User: Which surface of the target does this nanobody cover? The target is a nucleotidyltransferase domain-containing protein from Bacillaceae, possibly just one domain of it.

Target sequence: MAEVHHREAILSKISNILRENLGDKQVTVYLFGSWAKGNIHTSSDIDIAIDHKNLPNGFLYRIRAAFEESTIPYQIDAIDLPNVDENFRNKVFREGIQWDVCKSESPLRTKH

Starting nanobody: EVQLVESGGGLVQAGGSLRLSCVASGIDISGDQMAWYRQPPGNERDWVATIRGDIIYYADSVKGRFTVSRDNAKNTLYLQMNSLEPEDTATYYCWDMWNFIWGQGTLVTVSS

In silico complex, binder last:
């Protein structure tokens, strides 16, 4: 109910920031960790992974800075998926929720 | 009411087969990112398989023995389990990752 709408609102803000910073790039974004599994607490970090081939150096710093300047009341842990070890990357591919940041919609659908 | 209902669990001898069903009502799960998880007695939920578009990922422990499929006309996700081992004993859950909806689970017991 209110939890689903709150989750969608937060993820929509994240999606907007990602689109503003990455919308002209060939990227795939995953939500993973506790938020991907629906275990959302006020203290929970939001874990996202960004898969790409050729983003310029410093892109992750810009995205992290944009998140910090936002009204999002959670810490967002953004990782550079190509630069993590293979086992971690495969876990994100298998268990993460993939969303297309070029679209305007949240990765979550509202129940209704 | 929106829900996922698993069925098809039961007691089976090692080497046997079971087919689990996950029927959705109140939502259309066609094309959704979906997963199977299992919870062995006294343990945490373990990832089994994820279906994302045309790509299906399997845990190493079940690869080659388990097959995920779906029937969009029946709004149903399946898990075919062959060559069952006692270590496969668990409560099996389906999960709609996009909507954050878990099923209630179906118990599979594999006897020696």
């Amino acid at each position: 109910m209110a939890e689903v709408h709150h989750r969608e609102a937060i993820l929509s803000k994240i999606s907007n920031i990602l689109r503003e910073n990455l919308g002209d790039k060939q990227v795939t974004v995953y939500l993973f960790g506790s938020w991907a599994k629906g275990n959302i607490h006020t203290s929970s970090d939001i874990d996202i992974a960004i898969d790409h081939k050729n983003l310029p150096n410093g892109f992750l710093y810009r995205i992290r800075a944009a998140f910090e300047e936002s009204t999002i009341p959670y810490q967002i842990d953004a990782i550079d998926l190509p630069n993590v070890d293979e086992n971690f990357r495969n876990k994100v591919f298998r268990e993460g929720i993939q969303w297309d940041v070029c679209k305007s919609e949240s990765p979550l659908r509202t129940k209704h | 009411e929106v829900q996922l209902v698993e069925s098809g669990g039961g007691l089976v001898q090692a080497g046997g087969s079971l087919r689990l069903s996950c029927v959705a009502s109140g939502i259309d799960i066609s094309g959704d990112q979906m997963a199977w998880y299992r919870q062995p007695p006294g343990n945490e939920r373990d990832w089994v398989a994820t279906i994302r578009g045309d790509i299906i990922y399997y845990a190493d422990s079940v690869k080659g023995r388990f097959t995920v499929s779906r029937d969009n006309a029946k709004n149903t996700l399946y898990l075919q389990m062959n060559s069952l081992e006692p270590e496969d004993t668990a409560t099996y859950y389906c999960w709609d990752m996009w909507n954050f909806i878990w099923g209630q689970g179906t118990l599979v017991t594999v006897s020696s």

Expert: It covers target residues Phe93 to Gln98, where a helix runs into a loop, along with Ala36 to Gly38, Arg7 and the tail around Leu108. Numbering is sequential along each chain, with no antibody scheme. Every structure and binding outcome here is a computed prediction rather than a measurement.

User: Each round changes the reference, meaning the best binder so far. In CDR2, Arg52 hydrogen-bonds to the backbone of target Phe93 and Gly96 and rests against target Gln98. Does Arg52Asp favour or disfavour binding?

Expert: It disfavours predicted binding, and no reliable bound arrangement emerges. Arginine can donate hydrogen bonds to backbone carbonyls, which a short, negative aspartate would probably repel.

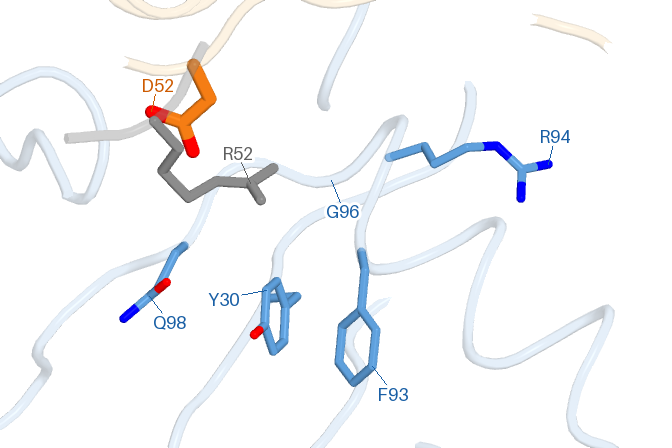
Arg52Asp near target Phe93, Gly96 and Gln98, with the old side chain gray, the new one orange and target residues blue. Throughout, dashed lines are the polar contacts of just the one model drawn; the text goes by what most predictions agree on, which may be fewer bonds.

User: Gln33, in CDR1, lies against target Gln98 and hydrogen-bonds to its backbone. Does Gln33Ser retain, exceed or fall short of the reference's binding?

Expert: It is predicted to fall short, with the binder's placement uncertain. Serine is polar too, but probably too short to reach that backbone.

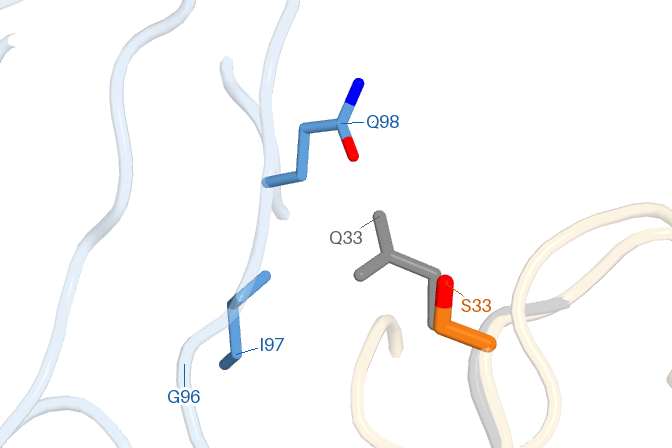
Gln33Ser laid onto the earlier design's pose, near target Gly96, Ile97 and Gln98.

User: Phe100, in CDR3, contacts target Arg7, Ala36, Gly38, Ile97 and Leu108. Can Phe100Met out-bind the reference?

Expert: Yes, by a large predicted margin, and it becomes the reference. Met100 touches target Arg7 and Ile97. Elsewhere, binder Tyr37 now meets target Lys37 and hydrogen-bonds to target Glu95, while binder Met97 reaches target Gly96. A flexible chain in place of a rigid ring may let the whole binding face settle more closely.

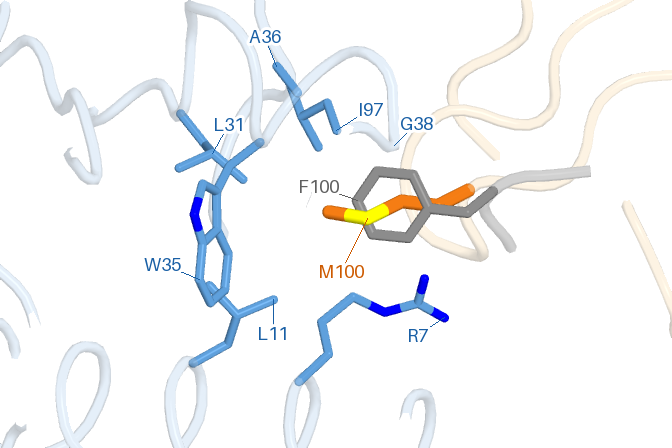
Phe100Met among target Arg7, Ala36, Gly38 and Ile97.

User: With Met100 in place, Gln33 still touches target Gln98 and bonds to its backbone. Is Gln33Ser going to bind worse in this setting?

Expert: Yes, far worse in the prediction, again without a dependable placement. Met100 apparently cannot make up for shortening this side chain.

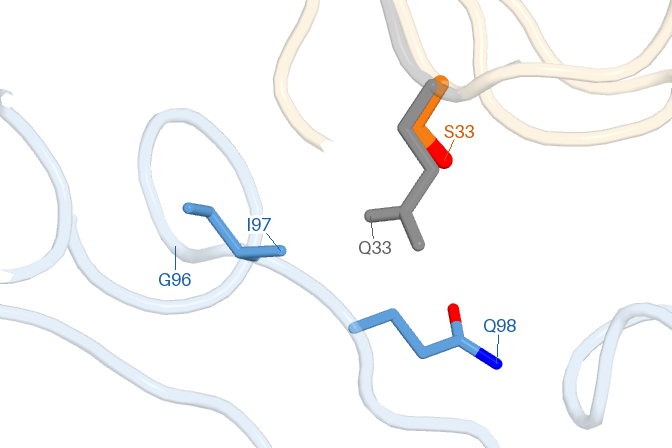
Gln33Ser superimposed on the earlier design's pose, beside target Gly96, Ile97 and Gln98.

User: Would Arg52Asn, replacing the arginine that bonds to the backbone of target Phe93 and Gly96, compromise the binder's hold?

Expert: Yes, the predicted hold weakens. Asn52 hydrogen-bonds to target Gln98 instead. Binder Gln33 loses its packing on that residue and gains a bond to the target Gly96 backbone, while binder Ser30 and Asp32 engage target Lys111. These additions seem not to repay the loss of arginine's backbone bonds.

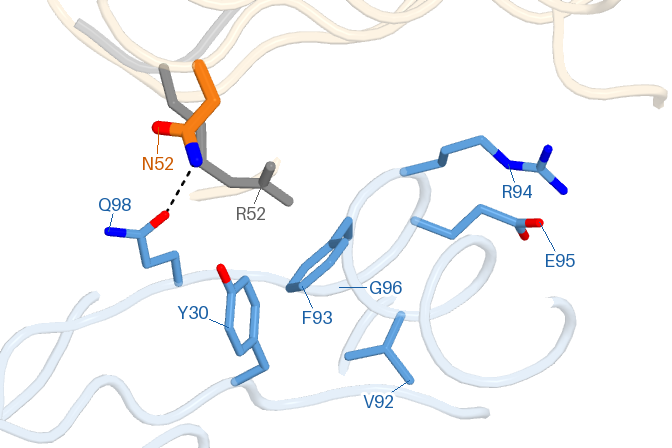
Arg52Asn with target Phe93, Gly96 and Gln98.

User: Trp98, in CDR3, only grazes target Ile97 in the current reference. Which binds more strongly, Trp98Gly or the reference?

Expert: The variant appears stronger in the prediction and is carried forward. Gly98 only brushes target Leu108 and Arg109, and binder Met97 loses its contact with target Gly96. The contacts don't explain the gain, though shedding a bulky ring or adding flexibility may help the loop fit.

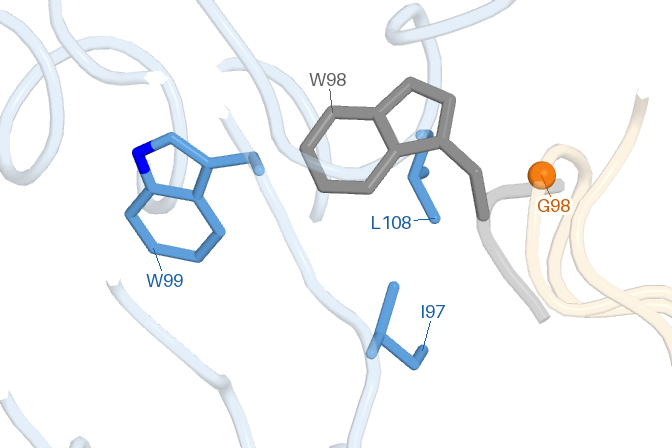
Trp98Gly near target Ile97, Trp99 and Leu108.

User: Gln33 now lies against target Ile97 and Gln98, keeping its backbone bond to the latter. Does Gln33Glu favour or disfavour binding?

Expert: It strongly disfavours predicted binding, leaving no convincing complex. Glutamate has the same reach but carries a charge and cannot donate a side-chain hydrogen bond. Together with serine, this suggests the position needs both length and a neutral amide.

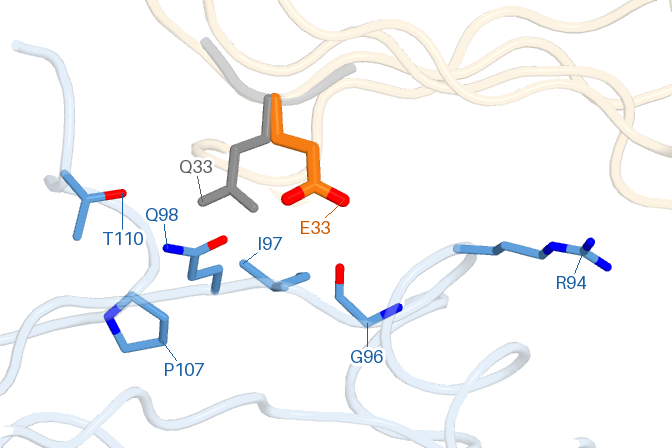
Gln33Glu laid onto the earlier design's pose, near target Gly96, Ile97 and Gln98.

User: Thr50, in CDR2, hydrogen-bonds to the backbone of target Arg94. Does Thr50Val retain, exceed or fall short of the reference's binding?

Expert: It falls far short in the prediction, and the binder finds no well-defined position. Valine has nearly threonine's shape, with a methyl replacing the hydroxyl, so the lost hydrogen bond is the likely cause.

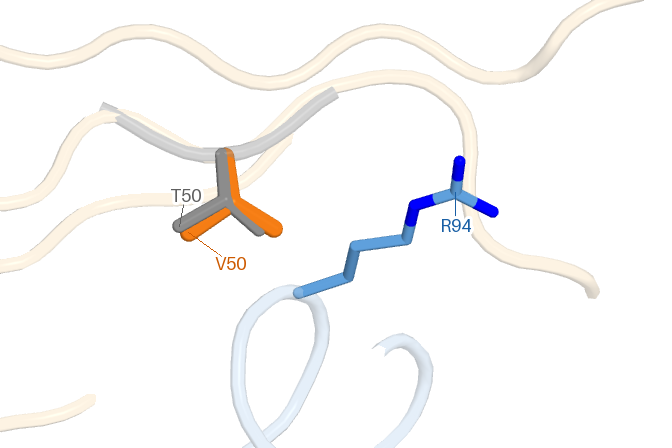
Thr50Val overlaid on the earlier design's pose, next to target Arg94.

User: Can Thr50Leu, with a larger side chain facing that same target Arg94 backbone, out-bind the reference?

Expert: No, its predicted binding is far weaker, with no trustworthy arrangement. Extra hydrophobic surface apparently cannot replace the hydroxyl, and may crowd the site as well.

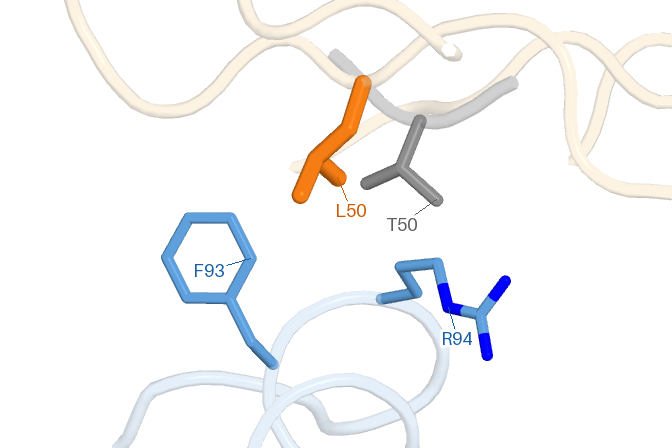
Thr50Leu beside target Phe93 and Arg94.

User: Gly98 makes only glancing contact with target Leu108 and Arg109. Is Gly98Tyr going to bind worse?

Expert: Yes, it is predicted to. Tyr98 settles against target Leu108, but binder Gln33 loses contact with target Ile97, and binder Lys63 is no longer near the like-charged target Arg94. Both aromatic residues trail glycine here, so a ring may shift the binder in a way that costs more than its contact gains.

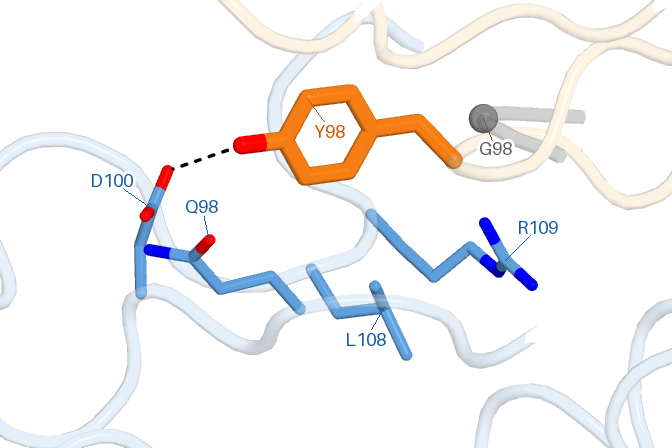
Gly98Tyr near target Gln98, Leu108 and Arg109.

User: Trp95, in CDR3, lies against target Ala36 and Lys37 and hydrogen-bonds to the Ala36 backbone. Would Trp95Ala compromise the hold?

Expert: Yes, severely in the prediction, and the way it would dock is unclear. Alanine removes both the ring surface and the hydrogen-bond donor, so either loss could be responsible.

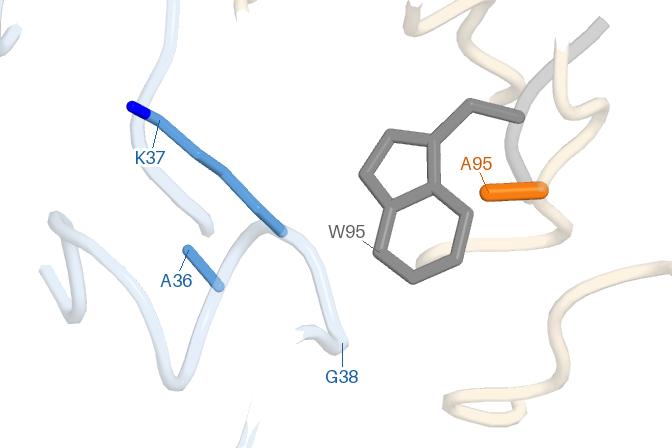
Trp95Ala facing target Ala36, Lys37 and Gly38.

User: In the reference with Gly98, Arg52 still bonds to the backbone of target Phe93 and Gly96. How does Arg52Asn rank against it?

Expert: The reference is predicted to bind far more strongly. Asn52 again bonds to target Gln98. Binder Gln33 and Met97 pick up target Gly96, and binder Thr50 leans on target Arg94, but binder Tyr37 loses its bond to target Glu95. Arginine's long reach to the backbone seems important in both settings.

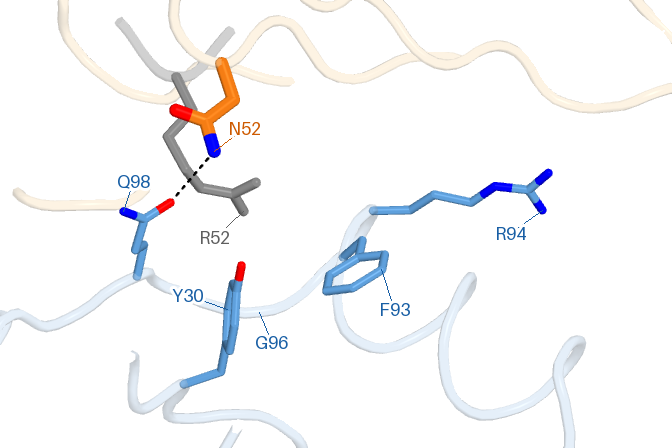
Arg52Asn near target Phe93, Arg94, Gly96 and Gln98.

User: Asn99, in CDR3, lightly touches target Arg7, Leu108 and Lys111. Does Asn99Asp favour or disfavour binding?

Expert: It does neither in the prediction, so Asn99 stays. Asp99 forms a salt bridge with target Arg109, while binder Met97 loses contact with target Glu95. The two may cancel, or a charge pair on the target's tail may gain little over contact with water.

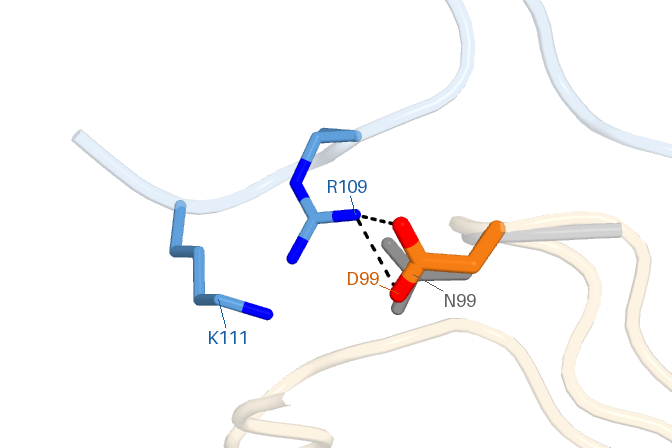
Asn99Asp with target Arg109 and Lys111.

User: Met97, also in CDR3, sits against target Glu95 and Ile97. Does Met97Trp retain, exceed or fall short of the reference's binding?

Expert: Predicted binding falls far short, and no clear bound position emerges. The broad, rigid indole probably cannot fit where a slender methionine does.

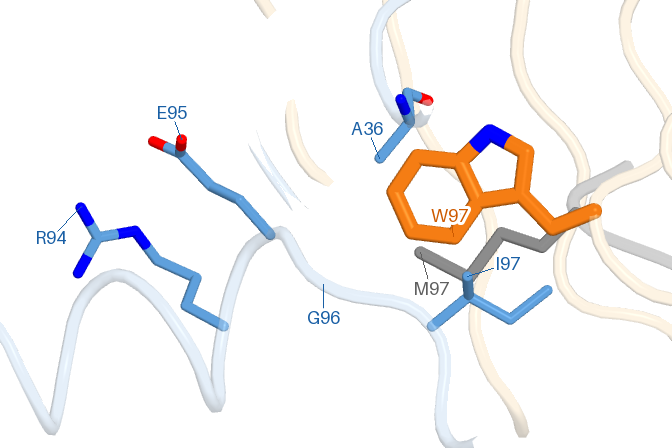
Met97Trp near target Glu95, Gly96 and Ile97.

User: Met100 currently touches target Arg7 and Leu108. Can Met100Ile out-bind the reference?

Expert: No, it is predicted to be far weaker. Ile100 touches the same two residues, and binder Trp95 even gains contact with target Ile97, so the contacts don't account for the drop. Since phenylalanine also trails methionine, an unbranched, flexible chain may matter more than hydrophobicity alone.

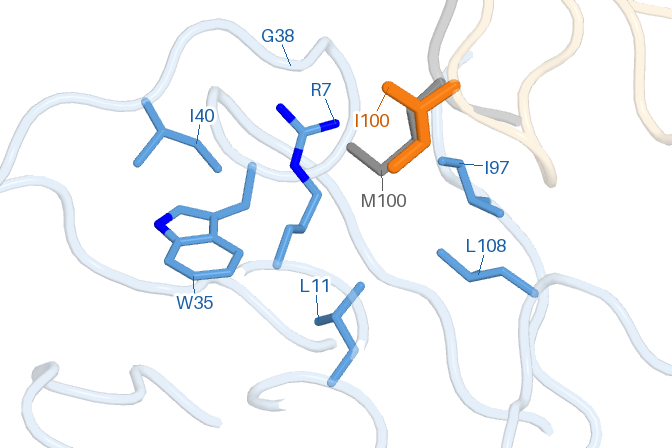
Met100Ile among target Arg7, Ile97 and Leu108.

User: Is Met97Ala, which trims the side chain lying on target Glu95 and Ile97, going to bind worse?

Expert: Yes, far worse by prediction. Ala97 keeps contact with target Ile97 but no longer reaches target Glu95. Alanine probably underfills a space that tryptophan overfills.

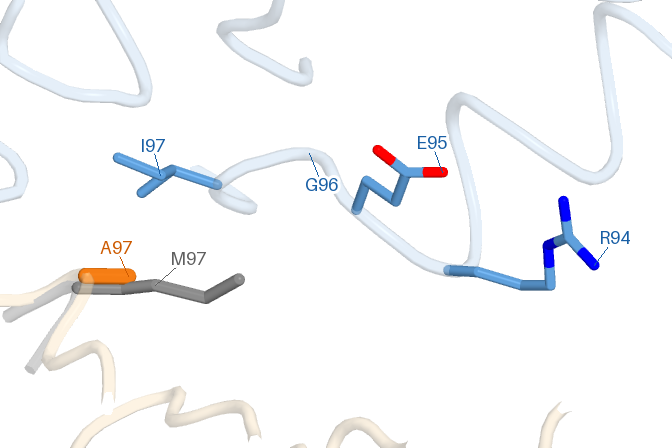
Met97Ala beside target Glu95, Gly96 and Ile97.

User: Asp32, in CDR1, starts with a salt bridge to target Arg109 but has no consistent target contact in the current reference. Would Asp32Glu compromise the hold?

Expert: Yes, the modelled hold is weaker. Glu32 lies against target Arg109 and forms a salt bridge with it, so the contacts offer no explanation. As with Asp99, pairing with this arginine brings no predicted advantage.

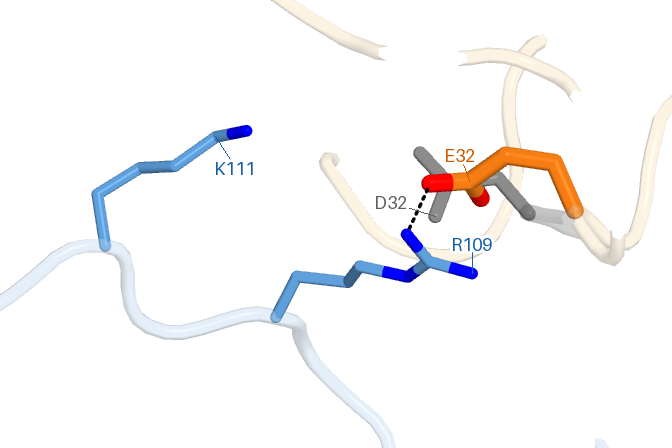
Asp32Glu near target Arg109 and Lys111.

User: Trp95 still contacts target Ala36 and Lys37 and bonds to the Ala36 backbone. Which binds more strongly, Trp95Tyr or the reference?

Expert: The variant is predicted to be stronger and becomes the reference. Tyr95 keeps the bond to the target Ala36 backbone and the contact with target Lys37, though it no longer lies against Ala36. Unlike alanine, it retains a ring and a donor, and its narrower shape may fit more easily than tryptophan's.

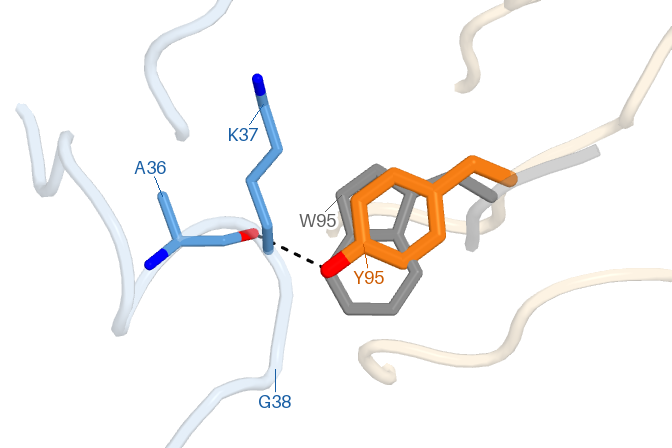
Trp95Tyr facing target Ala36, Lys37 and Gly38.

User: Tyr57, in CDR2, rests on target Phe93 and Arg94. Does Tyr57Ile favour or disfavour binding?

Expert: Neither, as predicted binding is about the same, so Tyr57 stays. Ile57 touches only target Phe93, while binder Trp47 gains a hydrogen bond to the target Arg94 backbone. Hydrophobic contact with that phenylalanine may be enough, or the new bond may compensate.

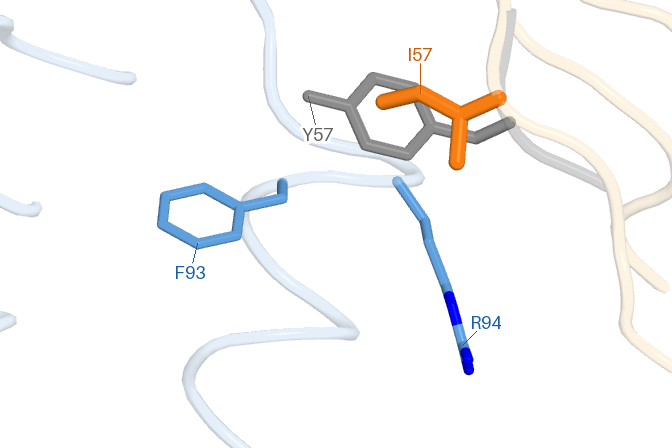
Tyr57Ile next to target Phe93 and Arg94.

User: Which design comes out best overall?

Expert: The one with Trp95Tyr+Trp98Gly+Phe100Met. It is predicted to bind far better than the start, and its interface is modelled with confidence.

Final nanobody: EVQLVESGGGLVQAGGSLRLSCVASGIDISGDQMAWYRQPPGNERDWVATIRGDIIYYADSVKGRFTVSRDNAKNTLYLQMNSLEPEDTATYYCYDMGNMIWGQGTLVTVSS

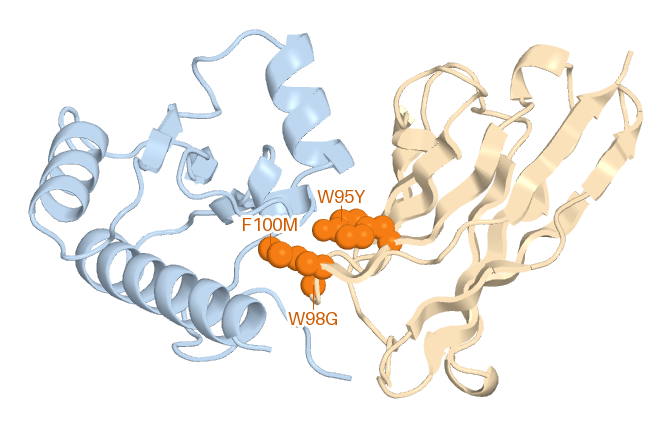
The whole final complex, with the target pale blue, the binder pale orange and the side chains that differ from the start as orange spheres.

User: What does this target want from a binder?

Expert: The predictions favour hydrogen bonds to the target backbone between Phe93 and Gln98. On the binder, that means a long donor in Arg52, a small hydroxyl in Thr50 and a full-length neutral amide in Gln33. Shorter or acidic replacements at 33 and 52, and hydrophobic ones at 50, all lower predicted binding.

In CDR3, they favour a ring with a donor at 95, preferably tyrosine, facing target Ala36 and Lys37. Flexible methionines suit 97 and 100, on target Ile97 and, for Met100, target Arg7. Glycine is preferred at 98. They argue against aromatic bulk at 97, 98 and 100, isoleucine at 100, and alanine at 95 or 97.

Binder framework residues Tyr37, Trp47 and Trp102 add contacts around target Lys37, Arg94 and Glu95, though no round tests them. Position 57 tolerates isoleucine and 99 tolerates aspartate, while 32 does better with aspartate than glutamate. Added salt bridges to target Arg109 bring no predicted gain, so the backbone bonds and a well-fitting CDR3 come first.